This site poses two chemical problems at once. An extended stretch of the target offers backbone amides and carbonyls that need hydrogen-bond partners, while a hollow lined with aromatic rings and bordered by charged residues offers greasy surface to cover. The target is a YchJ-like middle NTF2-like domain-containing protein from a Rhodospirillaceae bacterium, and the binder is a 75-residue minibinder. Every structure and every change in binding described here comes from a computer model's assessment of predicted interfaces, not from measurement.

Target sequence: MNGCPCGSGAVIEVCCGPIVDGKVLALTAEALMRSRYTAFVLGDLVHIERTYAQEKRELGKTSSFERDIEWVKLEILDKVGGGKEAATGIVEFAAHYQLNGRKGVHHERSNFRRDRGCWVYVDGECLENVQVANIKIGRNALCPCGSGTKFKKCCGK

Starting binder: DIKYFEVTVRDPKGEEAAFIPKVNEEESSQVVKANSGDKKINFKLFPSEDGKSLYAIPISFGSPPKYEVETKLLN

The predicted pose of the binder on its target:
């Protein structure tokens, strides 16, 4: 028997479990964040979708889930607002993982808000070393040098 | 050395988009923010040991659906 995946030090049944099961509402943005992390560990797509801001949800196929990631540890790094009486909150976290034997960290600063009394995840910013790529709808992706032309007409020759 | 891979992403509605990140084989993980208008999708990139393939994971703590991802070496 292990403690809650979120790393709170409590067993799941009195930590994230009731929240993931929909029996108890998260009282703070941090509690919601921990419960969403635990849902990712457990593969519980219902909780993840239900606690995502409604305007951010995409209709369609919901059965897909990233099964290759092994989540190892969650660290809460910072909190701004998000208390029991707050309307909004920010939670910064690092989620450590392994993928095909390689270690990685997902470092995110995430926005939460309360909708009709319920905390939901809104969006987040990845704080790792990041390159920016412009997506082109369709085929023949644009060159990563930033020229605005297709790769094969630029850095590809 | 820098390798180039074309990454094609298909959303749950079947719409496709593509981008070409620069892949540095010396980094254990690399993140690319792929932007198209209002859409921003973060990918973590894991090059294979031989440098011939790339595993790209769309990162979203908000989205329950998994995006389909295909990669192609462009050297």
């Amino acid at each position: 028997m292990n403690g809650c995946p979120c790393g709170s030090g409590a067993v799941i049944e009195v930590c994230c479990g009731p929240i993931v099961d929909g029996k108890v509402l998260a009282l703070t943005a941090e509690a919601l964040m921990r419960s969403r992390y635990t849902a990712f560990v457990l593969g519980d797509l219902v909780h993840i979708e239900r606690t995502y801001a409604q305007e951010k949800r995409e209709l369609g196929k919901t059965s897909s889930f990233e099964r290759d990631i092994e989540w190892v540890k969650l660290e809460i790094l910072d909190k701004v607002g998000g208390g029991k009486e707050a309307a909004t909150g920010i939670v910064e976290f690092a989620a450590h993982y392994q993928l095909n034997g390689r270690k990685g960290v997902h470092h995110e600063r995430s926005n939460f808000r309360r909708d009709r009394g319920c905390w939901v995840y809104v969006d987040g910013e990845c704080l790792e070393n990041v390159q920016v790529a412009n997506i082109k709808i369709g085929r023949n992706a644009l060159c990563p040098c930033g020229s605005g032309t297709k790769f094969k007409k630029c850095c590809g020759k | 050395d820098i390798k180039y891979f074309e990454v094609t992403v298909r959303d749950p509605k079947g719409e496709e988009a593509a981008f070409i990140p620069k892949v540095n084989e010396e980094e254990s993980s690399q993140v690319v923010k792929a932007n198209s208008g209002d859409k921003k999708i973060n990918f973590k990139l894991f090059p294979s040991e031989d440098g011939k393939s790339l595993y790209a994971i769309p990162i979203s703590f908000g989205s329950p659906p998994k995006y389909e991802v295909e990669t192609k070496l462009l050297n």

Edits always name binder residues. Each mutant is built on the baseline, the best design so far, and compared with it.

The first mutant is E6→N/F19→Y/K66→R. E6 hydrogen-bonds to the backbone of target A141, F19 rests on target A133 and I135, and K66 has no lasting partner. The predicted outcome for engagement of the target is a loss. The model cannot place this binder reliably, so its contacts are unknown. A shorter side chain at 6 or a hydroxyl beside nonpolar target residues might be responsible.

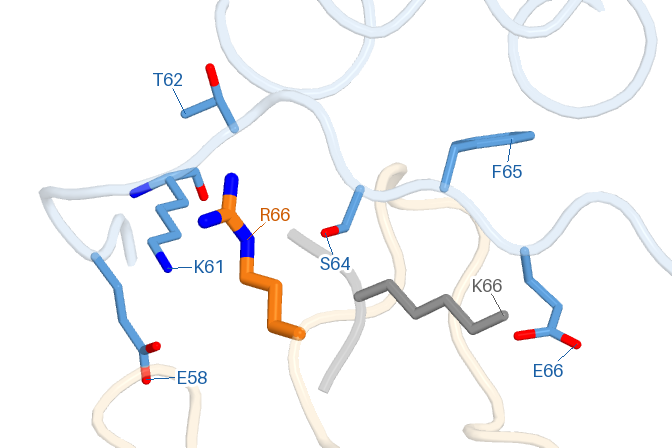
K66→R, overlaid on the baseline pose near target S64, F65 and E66, with the old side chain gray, the new one orange and target residues blue. Only one of the repeated predictions is pictured each time, with dashes for its possible hydrogen bonds; the text counts only contacts that most of the models share.

In A18→G/K33→Y/K66→F, the first two positions pair backbone to backbone with the target: A18 with K136, and K33 with Q131 and A133. K66 is still free. Should the binder carry these edits, its affinity is predicted to fall. No dependable pose emerges. Glycine may loosen the paired strand, though the edits cannot be separated.

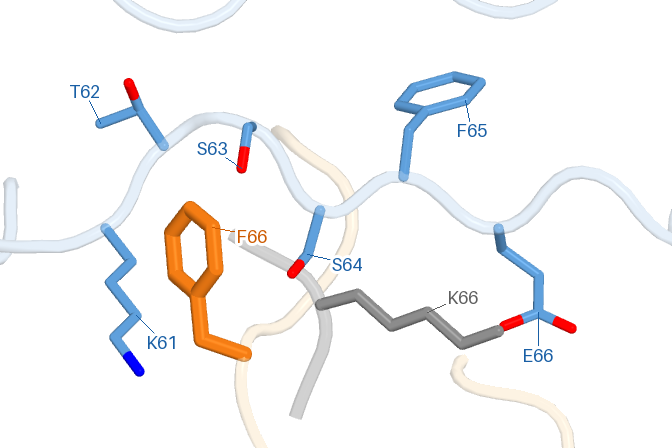
K66→F, overlaid on the baseline pose near target K61, S63, F65 and E66.

F19→I/N42→S/L74→D alters F19 on target A133 and I135, N42 at the fringe of target C126, and L74 against target F151. With these in place, modelled binding is weaker than for the baseline. The placement is uncertain, but a carboxylate is plausibly a poor substitute for leucine beside an aromatic ring.

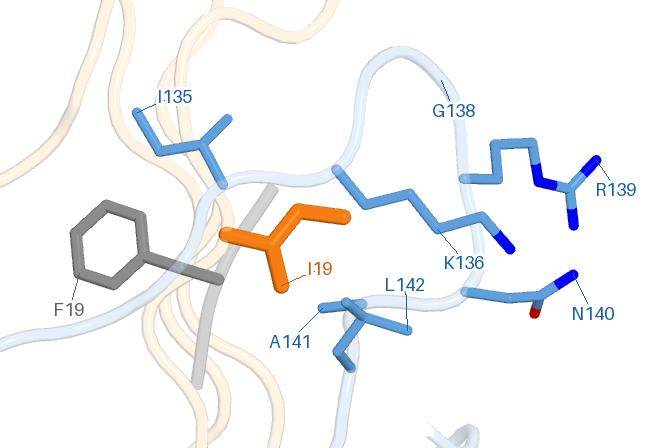
F19→I, overlaid on the baseline pose near target I135, K136 and A141.

Next comes S28→D/N42→D/K44→H. S28 grazes target R102, and N42 grazes target C126. K44 lies against target Y97 and H106, hydrogen-bonds to the V105 backbone and forms a salt bridge with E128. The complex is predicted to be tighter, and this mutant becomes the baseline. H44 gives up the salt bridge but both contacts and hydrogen-bonds to target Y97 and H106. D42 settles against target C126, D28 stays peripheral, and binder I59 and F61 gain contact with target F65. A compact polar ring probably suits these aromatic neighbors, although the credit is shared.

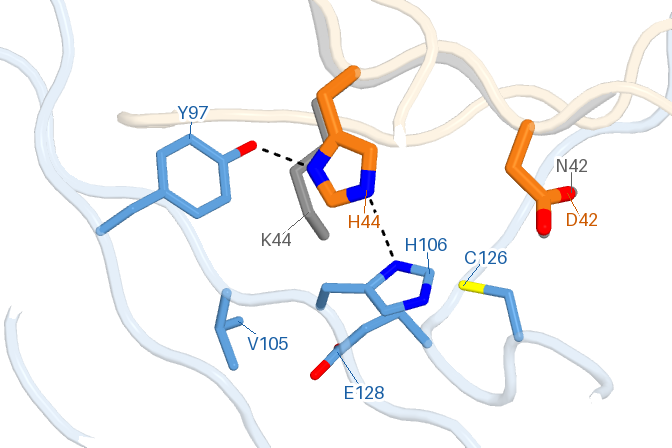
K44→H and N42→D among target Y97, H106, C126 and E128.

F19→H/F61→L/K66→R reaches into the hollow, where F61 touches target M33, Y37, F40, F65, W71, F93, A95 and H106. F19 now meets target A133, and K66 target S63. The computed outcome is a large loss, with no trustworthy pose. Leucine is hydrophobic but smaller and not flat, so it may leave the hollow underfilled.

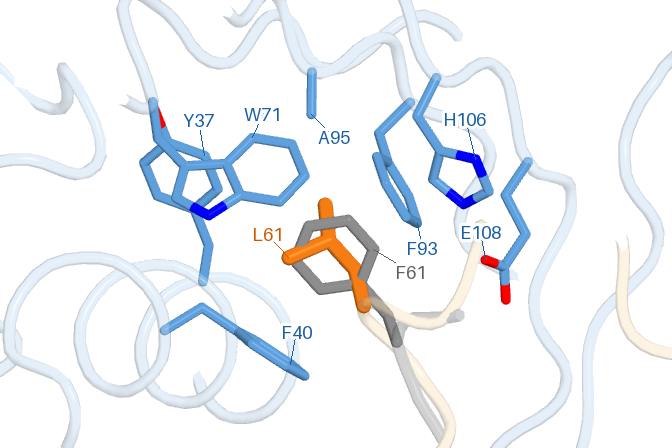
F61→L among target Y37, F40, W71, F93 and H106.

In K22→Y/E49→Q/I57→L, K22 makes a backbone hydrogen bond to target Q131, E49 has no regular contact, and I57 spans target E66 and L99. Affinity is expected to drop. Y22 keeps the bond and adds contact with target Q131 and P144, while Q49 remains unengaged. L57 loses target L99, and binder G62 loses its bond to target R36. Moving the side-chain branch at 57 may disturb the loop that follows.

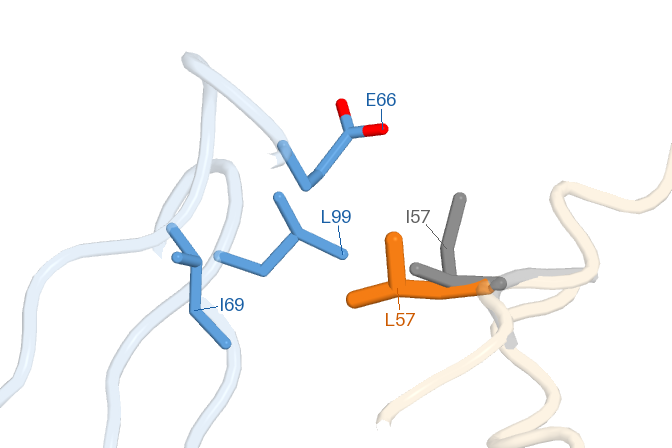
I57→L beside target E66, I69 and L99.

E16→Y/A18→E/F61→P changes F61 in the hollow and two strand residues. E16 pairs with the backbone of target G138 and forms a salt bridge with R139, while A18 pairs with target K136 and G138. Predicted binding is far weaker than for the baseline, and the binder finds no convincing position. Losing both the buried ring and the charge pair is a likely cause.

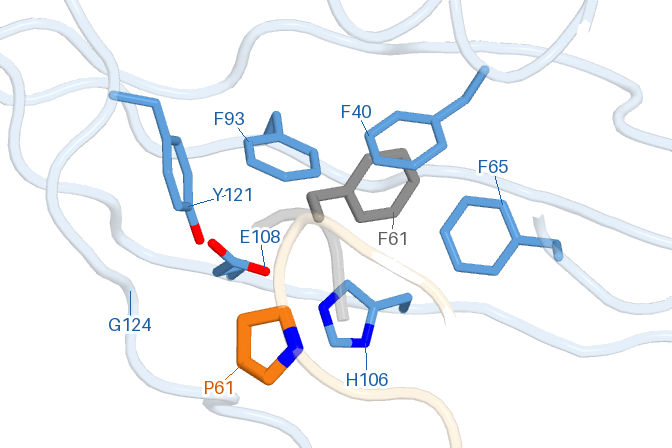
F61→P, overlaid on the baseline pose near target F40, F65, F93 and H106.

K22→N/D42→S/S60→A involves modest contacts: the backbone bond from K22 to target Q131, D42 on target C126, and S60 brushing target F40 and F65. The modelled complex is much looser, and its geometry is unresolved. These contacts do not explain so large a change.

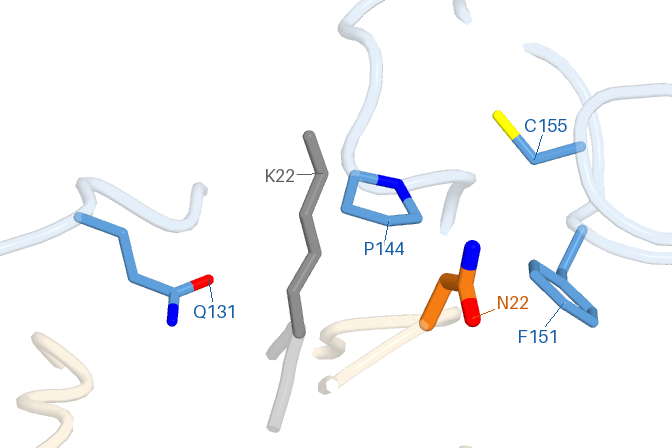
K22→N, overlaid on the baseline pose near target Q131, P144 and F151.

K33→F/I59→F introduces two rings. Besides its backbone pairing, K33 forms a salt bridge with target E125, bonds to the C126 backbone and touches V130. I59 meets target F65, W71, Y97 and H106. The predicted result is a loss. F33 keeps the pairing and covers target C126, V130 and V132. F59 picks up target I69 but loses F65 and Y97, and binder E6 leaves target A141. The extra bulk may fit less well at the hollow's rim.

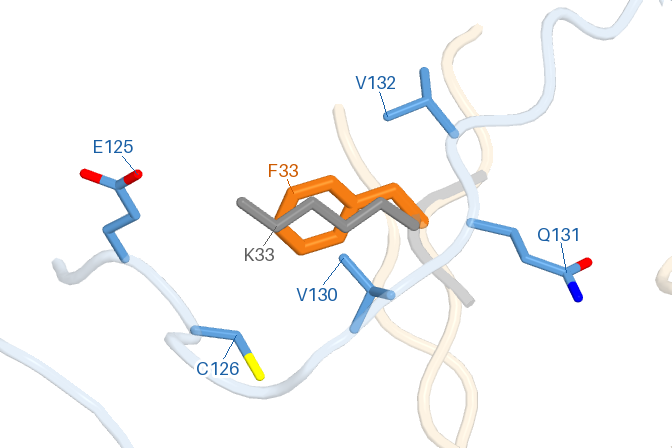
K33→F beside target E125, C126, V130 and V132.

K33→E/S60→N reverses the charge facing target E125 and changes the serine that brushes target F40 and F65. Affinity is predicted to rise, and both edits join the baseline. E33 retains only its backbone bonds to target Q131 and A133, and N60 hardly reaches target F40. Elsewhere, binder E15 meets target I137 and binder S29 bonds to target N129, while binder E16 loses its salt bridge. The local contacts do not account for the gain, but the lysine's salt bridge appears dispensable.

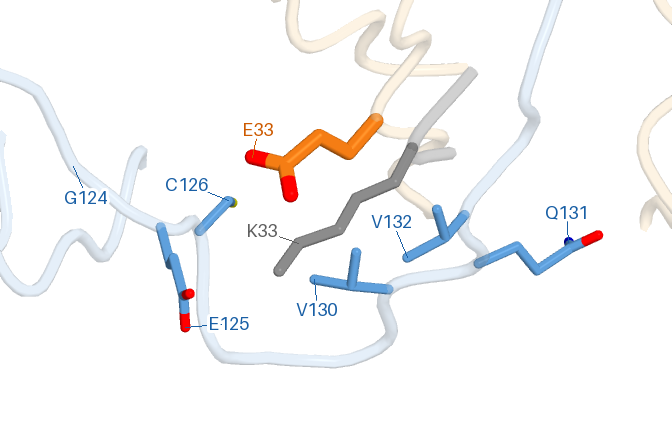
K33→E beside target E125, C126, V130 and Q131.

P58→A/N60→F edits two residues that only skim the target, P58 at I69 and N60 at F40. With both in place, computed binding is far weaker. A58 has no persistent contact, F60 lies on target Y52, and binder Y55 loses a hydrogen bond to target N100. These positions may matter mainly for shaping the loop that carries F61.

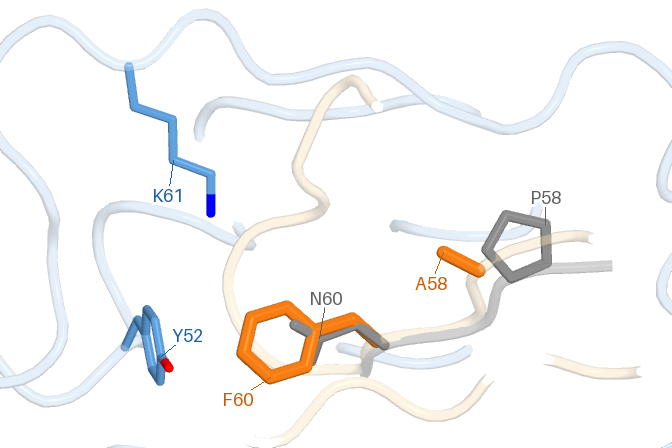
N60→F and P58→A, with target Y52 and K61.

In P21→T/E33→Y/F46→Y, P21 is marginally in touch with target Q131, E33 pairs with the target strand, and F46 lies against target Y97, R102 and K103. The complex is expected to be far looser, and no reliable arrangement is found. Every mutant with an aromatic residue at 33 has fared worse, though always with other edits present.

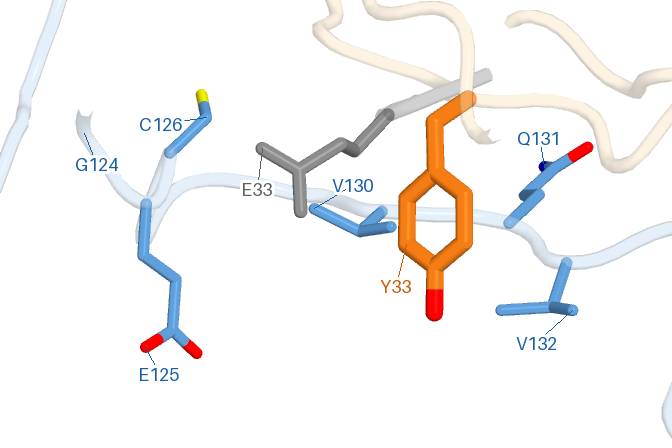
E33→Y beside target E125, C126, V130 and V132.

E16→N/N35→F/G62→W changes three residues that bind through their backbones: E16 to target G138, N35 to target A133 and I135, and G62 to target R36. The modelled outcome is a heavy loss, and the binder shifts on the target. N16 disengages, F35 keeps its pairing and touches target V132, and W62 lies on target Y52 without the R36 bond. The loop may need glycine's small size or backbone freedom.

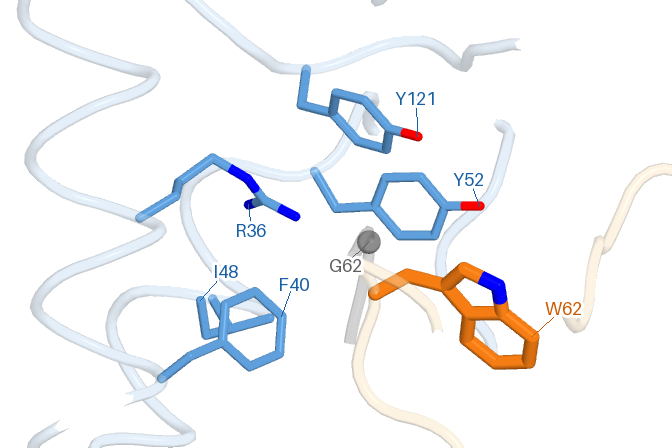
G62→W among target R36, F40, I48 and Y52.

A17→D/K40→Y/G62→V alters A17, which nestles against target I135 and I137, K40, which just reaches target G124, and the same glycine at target R36. Predicted affinity falls sharply, and the pose is left in doubt. Aspartate would put a charge against two isoleucines, and valine could again crowd the loop.

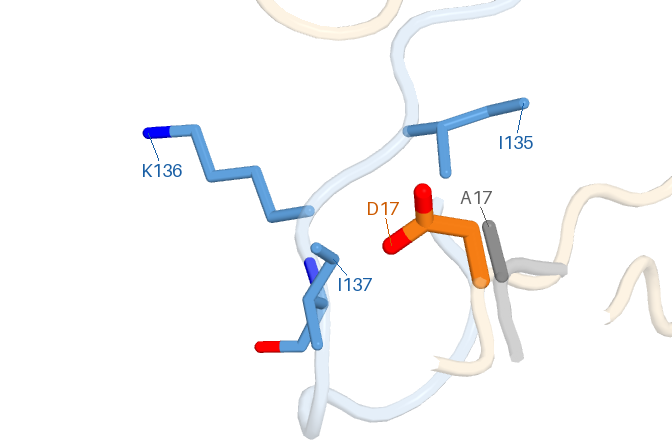
A17→D beside target I135, K136 and I137.

In F46→I/E49→L/S63→Q, F46 contacts target Y97, R102 and K103, E49 is unengaged, and S63 touches target Y52. Binding is predicted to be stronger, making this the new baseline. I46 meets target Y97, L99 and R102, and L49 also leans on R102. Q63 extends across target Y52, E58, K61 and T62, hydrogen-bonding to T62 and the E58 backbone. Binder E16 regains its salt bridge with target R139. Glutamine's reach and the aliphatic cover around target R102 may both help.

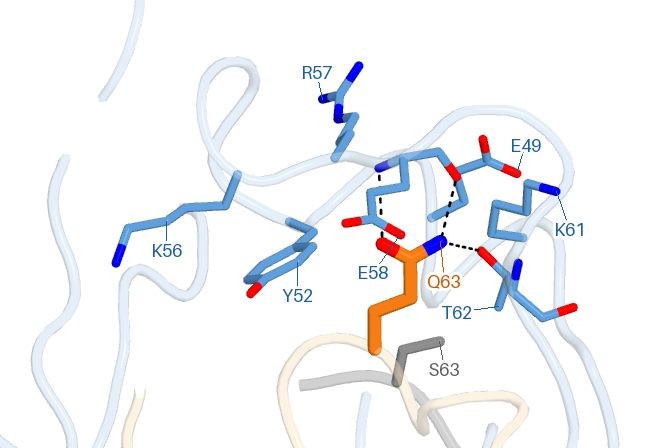
S63→Q among target Y52, E58, K61 and T62.

V31→L/E33→K/N35→P runs along one binder strand. V31 touches target C126 and pairs with Q131, E33 pairs with target Q131 and A133, and N35 with target A133 and I135. The computed complex is much looser, with no credible placement. Proline lacks an amide hydrogen, so it probably interrupts the pairing.

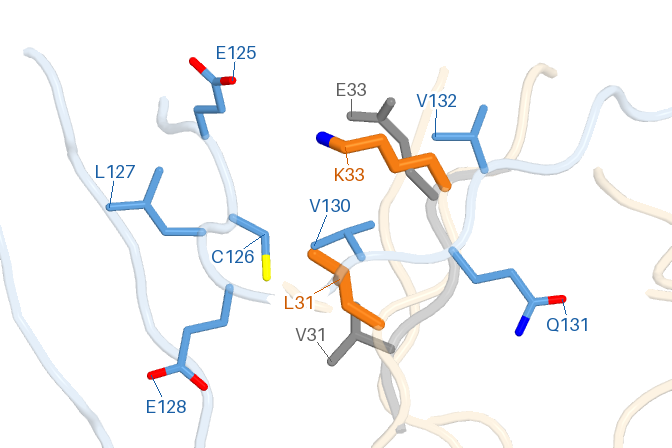
V31→L and E33→K, overlaid on the baseline pose near target C126, V130 and Q131.

P21→V/V31→L/N35→P combines two of those strand edits with a change to the proline that skims target Q131. The predicted effect is a large loss. L31 touches target E128 and V130 but no longer pairs with Q131, P35 only brushes target N134, and V21 barely reaches target A133. Binder E16 also loses its bonds to target G138 and R139. The strand pairing seems to come apart even with E33 retained.

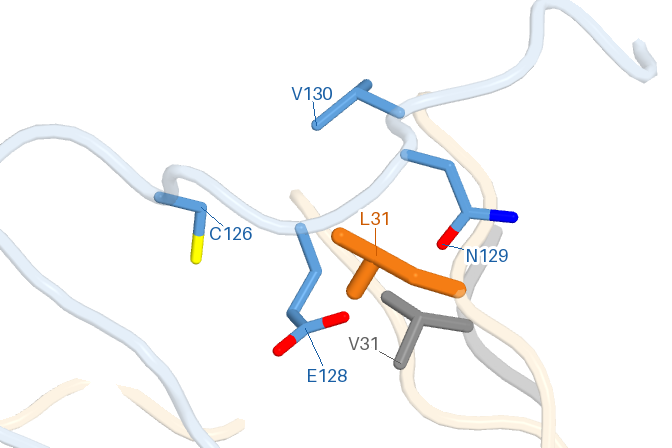
V31→L beside target C126, E128, N129 and V130.

The best design carries S28→D/K33→E/N42→D/K44→H/F46→I/E49→L/S60→N/S63→Q. It is predicted to bind far better than the start, with a confidently modelled interface.

Final binder: DIKYFEVTVRDPKGEEAAFIPKVNEEEDSQVVEANSGDKKIDFHLIPSLDGKSLYAIPINFGQPPKYEVETKLLN

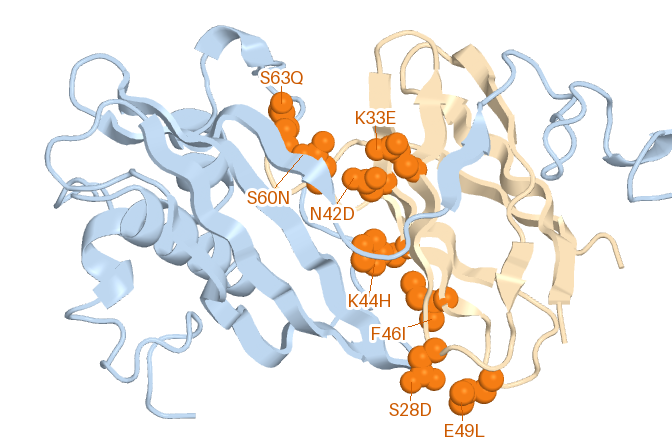
The whole final complex, with the target pale blue, the binder pale orange and the side chains that differ from the start as orange spheres.

The predictions favor a binder that pairs with the target's extended backbone and fills its aromatic hollow, though the edits came in groups and individual preferences remain inferences. Binder positions 16, 18, 31, 33 and 35 carry the pairing along target Q131 to G138. They are best supported by glutamate at 16 facing target R139, alanine at 17 and 18, phenylalanine at 19 and valine at 31, with binder Y4, I20 and L74 covering target F151. The hollow favors phenylalanine at 61, with isoleucine at 57 and 59, proline at 58 and glycine at 62. Around it, the models favor histidine at 44 against target Y97 and H106, aliphatic residues at 46 and 49 and aspartate at 28 near target R102, and glutamine at 63 reaching target E58 and T62. They argue against proline at 35, charges at 17 or 74, rings at 33, bulk at 59, 60 or 62, and giving up the ring at 61.